# Side-chain preferences of a minibinder against a bacterial acyl-CoA thioesterase

A tyrosine at the end of an accessible β-strand was the landmark of the site on this bacterial acyl-CoA thioesterase. Nearby lay an asparagine-rich stretch leading into a helix, and toward the strand's other end was a largely hydrophobic patch.

Target sequence: MGKTFKTELQVRSYELDFYGHVNNAIYLNYLEYARGNYLEQVGFSFKGLIKQDVYLLVARVEMDYKAPAHMSDWLEIEGFIEKFGTKSLVFRQIIRNRTSAELVLDARSTLVFVNGKRKTIPIPDNFKEKFL

Starting minibinder, 76 residues: GEELRELVLTARFPDGDSVVVVVDVVSPAEEERARAANAEAHRGARDPQEFMRRFSALVPGPPRVVFRIGPYSDVD

This is the structural model for those sequences.
């Protein structure tokens, strides 16, 4: 298990369902936003990877929804790389509500490395080093 | 008392994407409602995210959801 990262966001009105809860599908966007910030914190960017013909695609997301979140709640998204495969990795991401003090979501996202022809490639060595 | 059971529901999409929803049910009536919601949400959705939006509106509660995106979900 490598470094642990955090990012925060405030729930916006257009993210809510009819009952005033964050729609469960919106959490995919929160997880992606957090992973992007995560990569930037270790000096990677999607733009830099693309210049090397390296693409990081989401292959699988598993989400356990624990509690709803509401308009204007502040969410903290804590994450780390739980597992390195040969061509893939698993982010574990946990969302806590800083306003209500509740656990909101426990998620695992499997990302895969591919080239511009969508063929899987091994994790670049310099990528792995940045997360150790 | 009723016994808690896990119901596994799958929705597949043309580009190889899929959603698997695991819902706890305690009665045949709850199972029937969950299966109907899965079918309805699938008919109305073009992709996994839209499916989950619709399913969540029909079956509120804290499900376990697995999204599989493209042919890469089995990569090591």
């Amino acid at each position: 298990m490598g470094k642990t990262f955090k990012t925060e966001l405030q729930v916006r009105s257009y993210e809510l369902d009819f009952y005033g809860h964050v729609n469960n599908a919106i959490y995919l966007n929160y997880l992606e936003y957090a992973r992007g910030n995560y990569l930037e914190q270790v000096g990677f960017s999607f733009k830099g990877l693309i210049k090397q013909d390296v693409y990081l695609l989401v292959a699988r997301v598993e989400m356990d929804y624990k509690a709803p979140a509401h308009m204007s709640d502040w969410l903290e998204i804590e994450g780390f790389i739980e597992k390195f495969g040969t061509k893939s990795l698993v982010f574990r991401q946990i969302i806590r509500n800083r306003t209500s003090a509740e656990l909101v979501l426990d998620a695992r996202s499997t990302l895969v490395f591919v080239n511009g022809k969508r063929k899987t490639i091994p994790i670049p060595d310099n990528f792995k080093e940045k997360f150790l | 008392g009723e016994e808690l059971r896990e119901l596994v529901l799958t929705a597949r999409f043309p580009d190889g994407d899929s959603v698997v929803v695991v819902v706890d049910v305690v009665s045949p009536a709850e199972e029937e409602r969950a299966r109907a919601a899965n079918a309805e949400a699938h008919r109305g959705a073009r992709d996994p995210q839209e499916f989950m939006r619709r399913f969540s509106a029909l079956v509120p509660g804290p499900p376990r959801v697995v999204f599989r995106i493209g042919p890469y979900s089995d990569v090591d």

All structures and outcomes were computed, so statements about binding describe predicted interfaces that no experiment has tested. Target residues are identified as such below, and all others belong to the binder.

Initially, the binder's third strand paired with the target backbone at A59, V61 and M63, while P62, P63 and V65 gathered around the landmark, target Y65. The binder's second helix faced target N23, A25 and L28, and its C-terminal loop covered the hydrophobic patch. Each variant was compared with the parent sequence, meaning the best design up to that point.

## The C-terminal loop and the second helix

The likely effect of Y72->R, as computed, was weaker binding. In the terminal loop, the tyrosine had rested against target L57, V112, V114 and T120 and hydrogen-bonded to the backbone of target R118. Arginine may have suited this mostly nonpolar surface poorly, but the variant could not be placed reliably, and the starting design was kept.

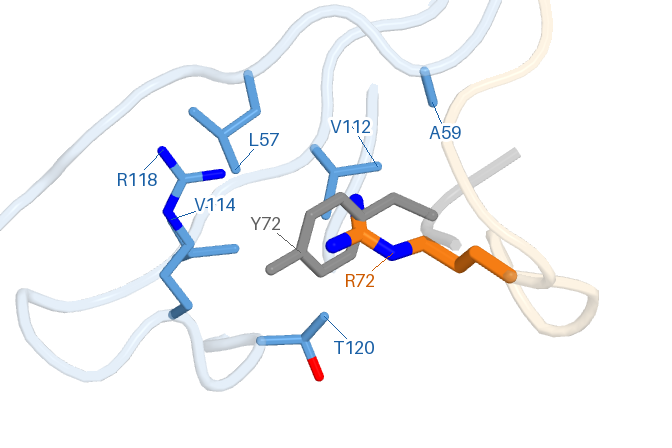
Y72->R near target L57, V112, V114 and R118, with the old side chain gray, the new one orange and target residues blue. In every panel, a dashed line is a polar contact in that particular model; a bond that most other predictions lack is treated as absent in the text.

The predicted interaction made by the R53->Y variant gained greatly in strength over the parent sequence. On the second helix, arginine had leaned on target N23. Tyrosine kept that contact, reached target A25 and formed a hydrogen bond from its own backbone to target N23. A flat, neutral ring plausibly seated the helix better than a flexible, charged chain. This variant became the parent sequence.

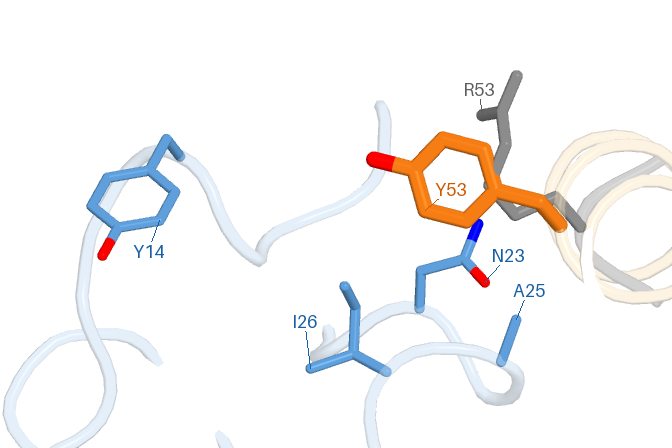
R53->Y beside target Y14, N23, A25 and I26.

With S56->Y in place, the binder was expected to hold the target far more loosely. In the new parent sequence, this serine, a helical turn beyond Y53, nestled against target N24 and hydrogen-bonded to its backbone. The variant gave no dependable structure, so crowding by the much larger ring was only a possible explanation.

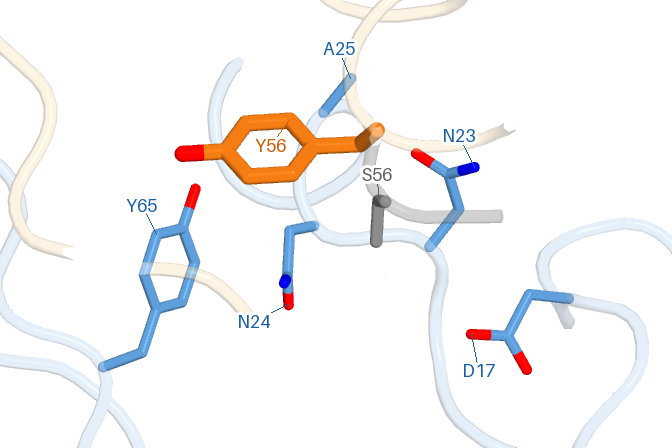
S56->Y among target D17, N23, N24, A25 and Y65.

The double swap Q49->E + S56->G was predicted to give a much worse binder. Q49, on the second helix, had touched target L28 and hydrogen-bonded to target N29 and the backbone of target A25. Glutamate lost these contacts and brought its negative charge near that of target E32, while glycine only grazed target N24. Either repulsion or the missing hydrogen bonds could have been responsible.

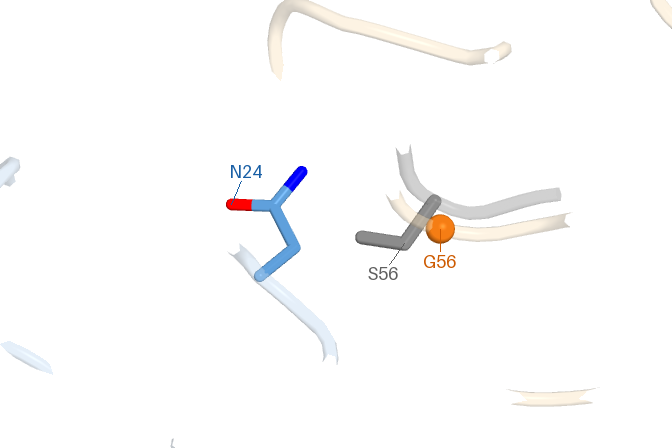
S56->G at target N24, with the old binder superimposed on the new pose.

In this binder, Q49->E + Y53->R sharply reduced modelled binding. E49 merely brushed target A25 and N29, perhaps because a carboxylate cannot donate hydrogen bonds as an amide does. The restored arginine lay against target A25 but lacked the tyrosine's contacts with target N23. Since arginine had already fared much worse than tyrosine here, the cost of the glutamate itself remained unknown.

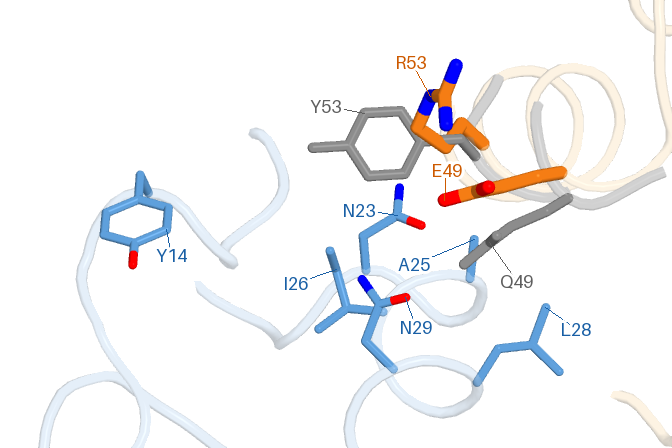
Q49->E + Y53->R facing target N23, A25, L28 and N29.

The Y53->L swap greatly lowered predicted affinity for the target. Leucine nevertheless preserved both the backbone hydrogen bond to target N23 and the packing against target N23 and A25, so the contacts did not explain the loss. A branched aliphatic group may have fitted the same neighbours less closely than a broad ring.

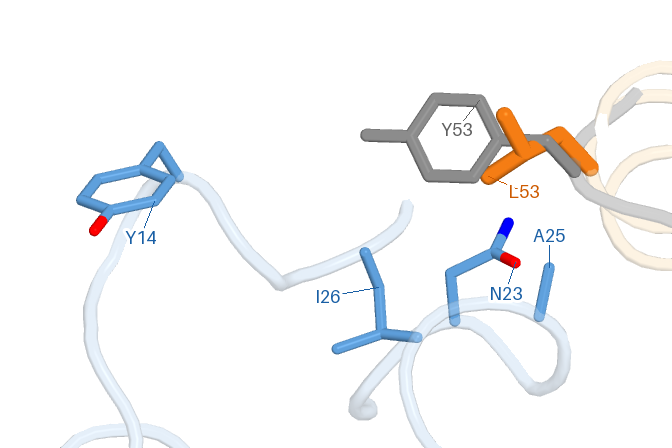
Y53->L beside target Y14, N23, A25 and I26.

## The hydrophobic patch and the asparagine-rich stretch

The expected effect of Y72->D was much weaker binding. In this parent sequence, Y72 covered target L57, V112 and V114 and bonded to the backbone of target R118. Aspartate, short and charged, found no lasting partner. A new contact between M52 and target M63 evidently did not compensate.

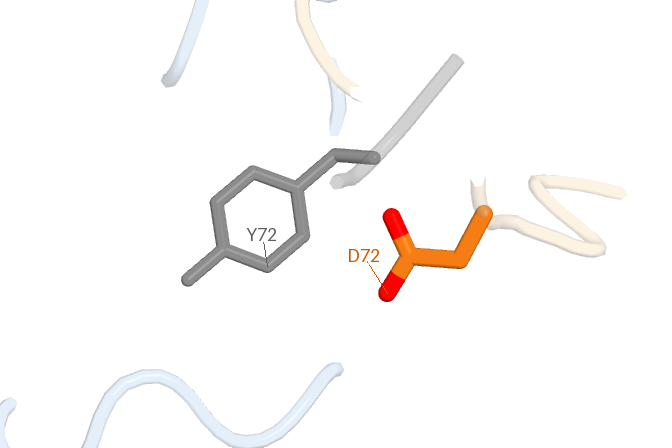
Y72->D with the old binder overlaid on the new pose and no target residue near enough to draw.

The modelled interaction of the Y72->E variant kept roughly the strength of the parent sequence. Like aspartate, glutamate gave up the tyrosine's packing and hydrogen bond, while M52 this time gained contact with target L28. That gain may have offset the loss, but the contacts did not clearly explain why such similar acids fared so differently. The swap was not carried forward.

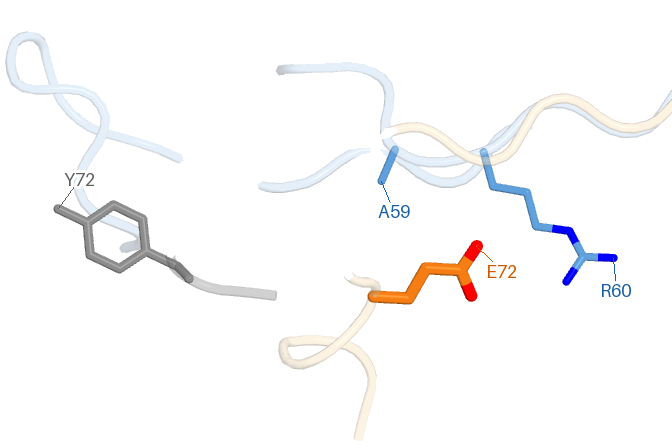
Y72->E near target A59 and R60, with the old binder superimposed on the new pose.

Once Y53->E was introduced, the binder was predicted to bind far more loosely. Glutamate still touched target A25, but the packing and hydrogen bond with target N23 disappeared, and S56 no longer packed against target N24. The effect thus appeared to spread along the helix, as though a charged residue here unsettled its seating.

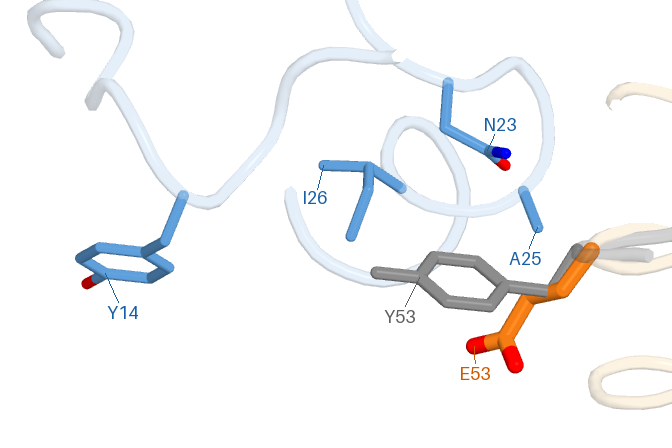
Y53->E beside target Y14, N23, A25 and I26.

The calculations marked Y72->K as probably a worse binder. Lysine made no persistent contact to replace those of the ring with target L57, V112 and V114, or the bond to target R118. Neither positive nor negative side chains had visibly engaged this patch, consistent with its nonpolar character, although glutamate had escaped a penalty.

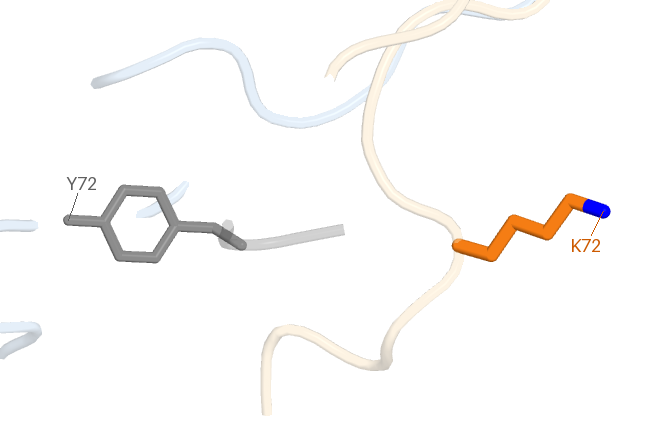
Y72->K with the old binder overlaid on the new pose and no target residue within drawing range.

In the model, S56->K reduced binding severely. Lysine lost the serine's hydrogen bond and packing with target N24 and lay against target Y19 instead. New contacts of M52 with target N24 and of P62 with target K66 did not rescue it. Together with the tyrosine variant, this suggested that position 56 suited a small side chain able to hydrogen-bond at close range.

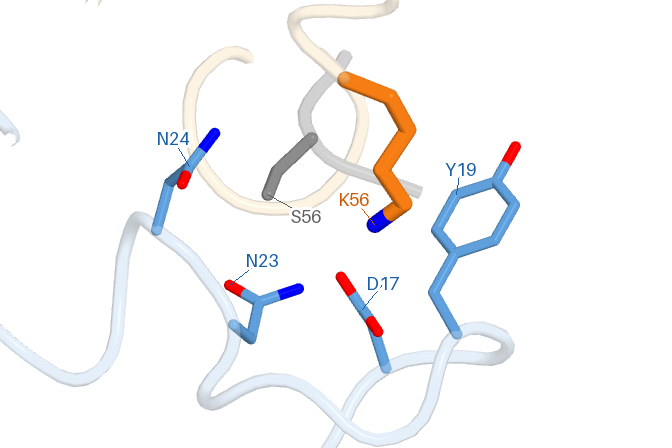
S56->K among target D17, Y19, N23 and N24.

## The paired strand and its flanks

The Y53->Q + F67->W swaps greatly reduced computed affinity. F67, on the third strand, had paired with the backbone of target V61 and set its ring against target L28, V61 and M63. No trustworthy pose emerged for the variant. Tryptophan may have been too bulky, but removing Y53 from target N23 and A25 could equally have accounted for the result.

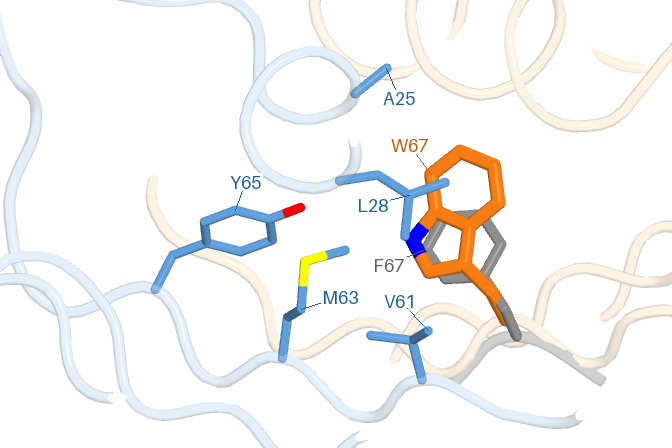
F67->W among target A25, L28, V61, M63 and Y65.

The predicted effect of Y53->A was weaker binding. Alanine only skimmed target A25 and L28 and lost the hydrogen bond to target N23. Farther away, Y72 left target V114 and R68 moved away from the like charge of target R60, suggesting a shift of the binder. Alanine cost less than leucine or glutamate, so size alone could not account for the preference at this position.

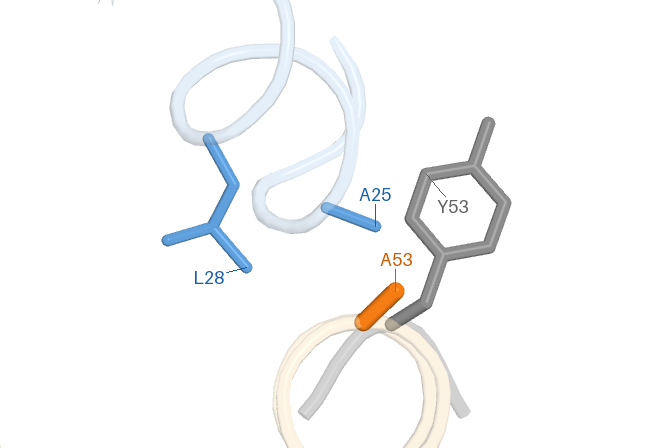
Y53->A near target A25 and L28, with the old binder superimposed on the new pose.

The computed interaction of the Y72->A variant lost strength against the parent sequence. The packing with target L57, V112 and V114 vanished, along with the bond to target R118. Because alanine adds no charge, this suggested that the tyrosine's contacts had value of their own, for which the glutamate variant had somehow compensated.

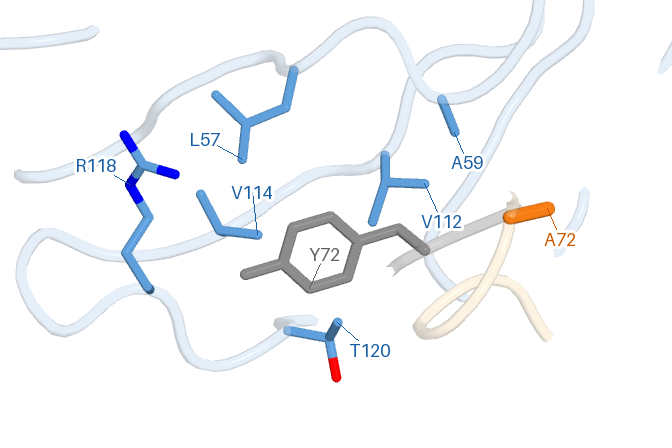
Y72->A near target L57, V112, V114 and R118.

Carrying F67->L + Y72->V, the binder was expected to attach much more loosely. L67 kept the strand pairing and the contacts with target L28 and V61 but no longer reached target M63. V72 touched target A59 and V112, giving up target L57, V114 and R118. The smaller hydrophobic groups apparently covered less surface than the rings, though the share of each swap could not be separated.

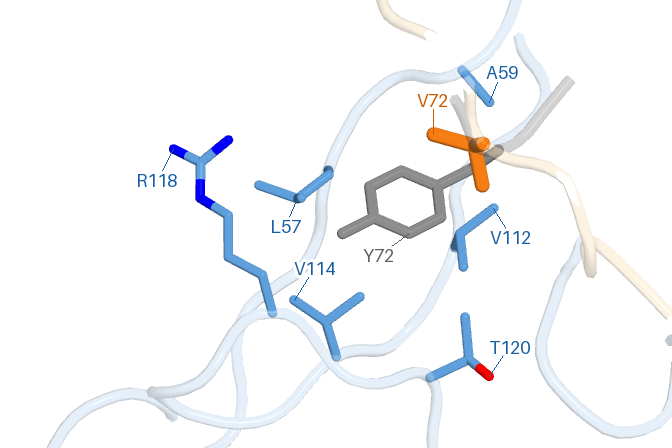
Y72->V near target L57, A59, V112 and V114.

## The strand's end and the surrounding scaffold

N38->H + I69->L was predicted to make a better binder. Position 38, on the first helix, had no stable contact with the target before or after. At position 69, on the third strand, leucine kept the isoleucine's backbone pairing with target A59. The contacts therefore left the gain unexplained, and neither swap could be credited alone. Both entered the parent sequence, alongside Y53.

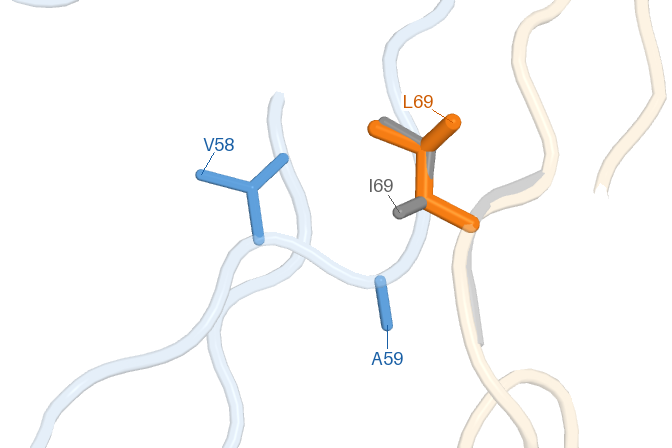
I69->L beside target V58 and A59.

In this new background, D17->S + P28->E reduced predicted binding. Neither position, on the second strand and first helix respectively, engaged the target with its old or new residue. L69 gained contact with target V58, but Y72 lost its packing against target T120 and its bond to target R118. The swaps may have acted indirectly on the terminal loop, and they were not retained.

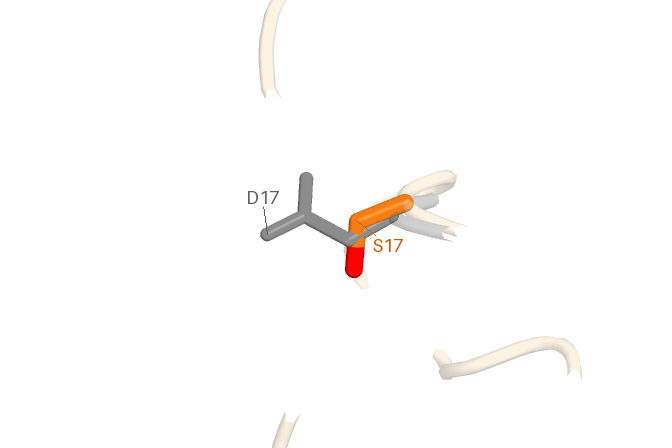
D17->S, with no target residue close enough to be shown.

The H42->E + G44->E swaps were approximately neutral with respect to modelled affinity. Both lay on the first helix and made no sustained target contact in either form. The added negative charge was presumably tolerated because it stayed outside the interface. The parent sequence was left unchanged.

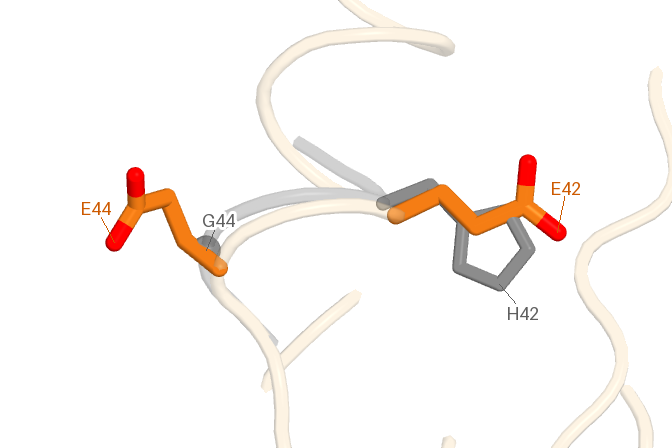
H42->E + G44->E, with no target residue near enough to appear.

## The interface as a whole

The best design overall carried N38->H + R53->Y + I69->L. Its interface was modelled with confidence, and it was predicted to bind far better than the starting design.

Final sequence: GEELRELVLTARFPDGDSVVVVVDVVSPAEEERARAAHAEAHRGARDPQEFMYRFSALVPGPPRVVFRLGPYSDVD

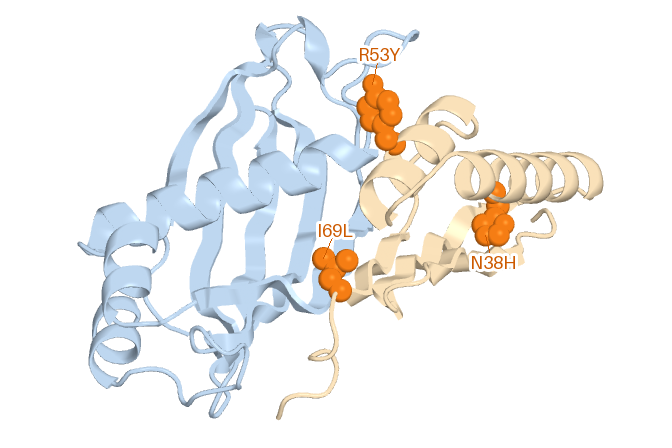
The final complex, with the target pale blue, the binder pale orange and the side chains that differ from the start as orange spheres.

The predictions favored a binder that paired with the target strand from A59 to Y65 and supported that pairing with a helix and a loop. On the helix, the clearest preference was for tyrosine at position 53, against target N23 and A25, where arginine, leucine, glutamate and alanine all fared worse. Position 56 favored a small hydrogen-bonding serine at target N24 over tyrosine or lysine. A neutral amide at 49 and a phenyl ring at 67, against target L28, V61 and M63, also appeared worth keeping, although both were changed only alongside other swaps.

In the loop, the predictions favored tyrosine at 72, which could both cover the hydrophobic patch and bond to the backbone of target R118. Only glutamate matched it, for unclear reasons. Leucine at 69 and histidine at 38 were supported only as a pair, and swaps outside the interface were not always harmless. The changes most clearly disfavored were replacing Y53, adding bulk at 56, and putting aspartate, alanine or a positive charge at 72.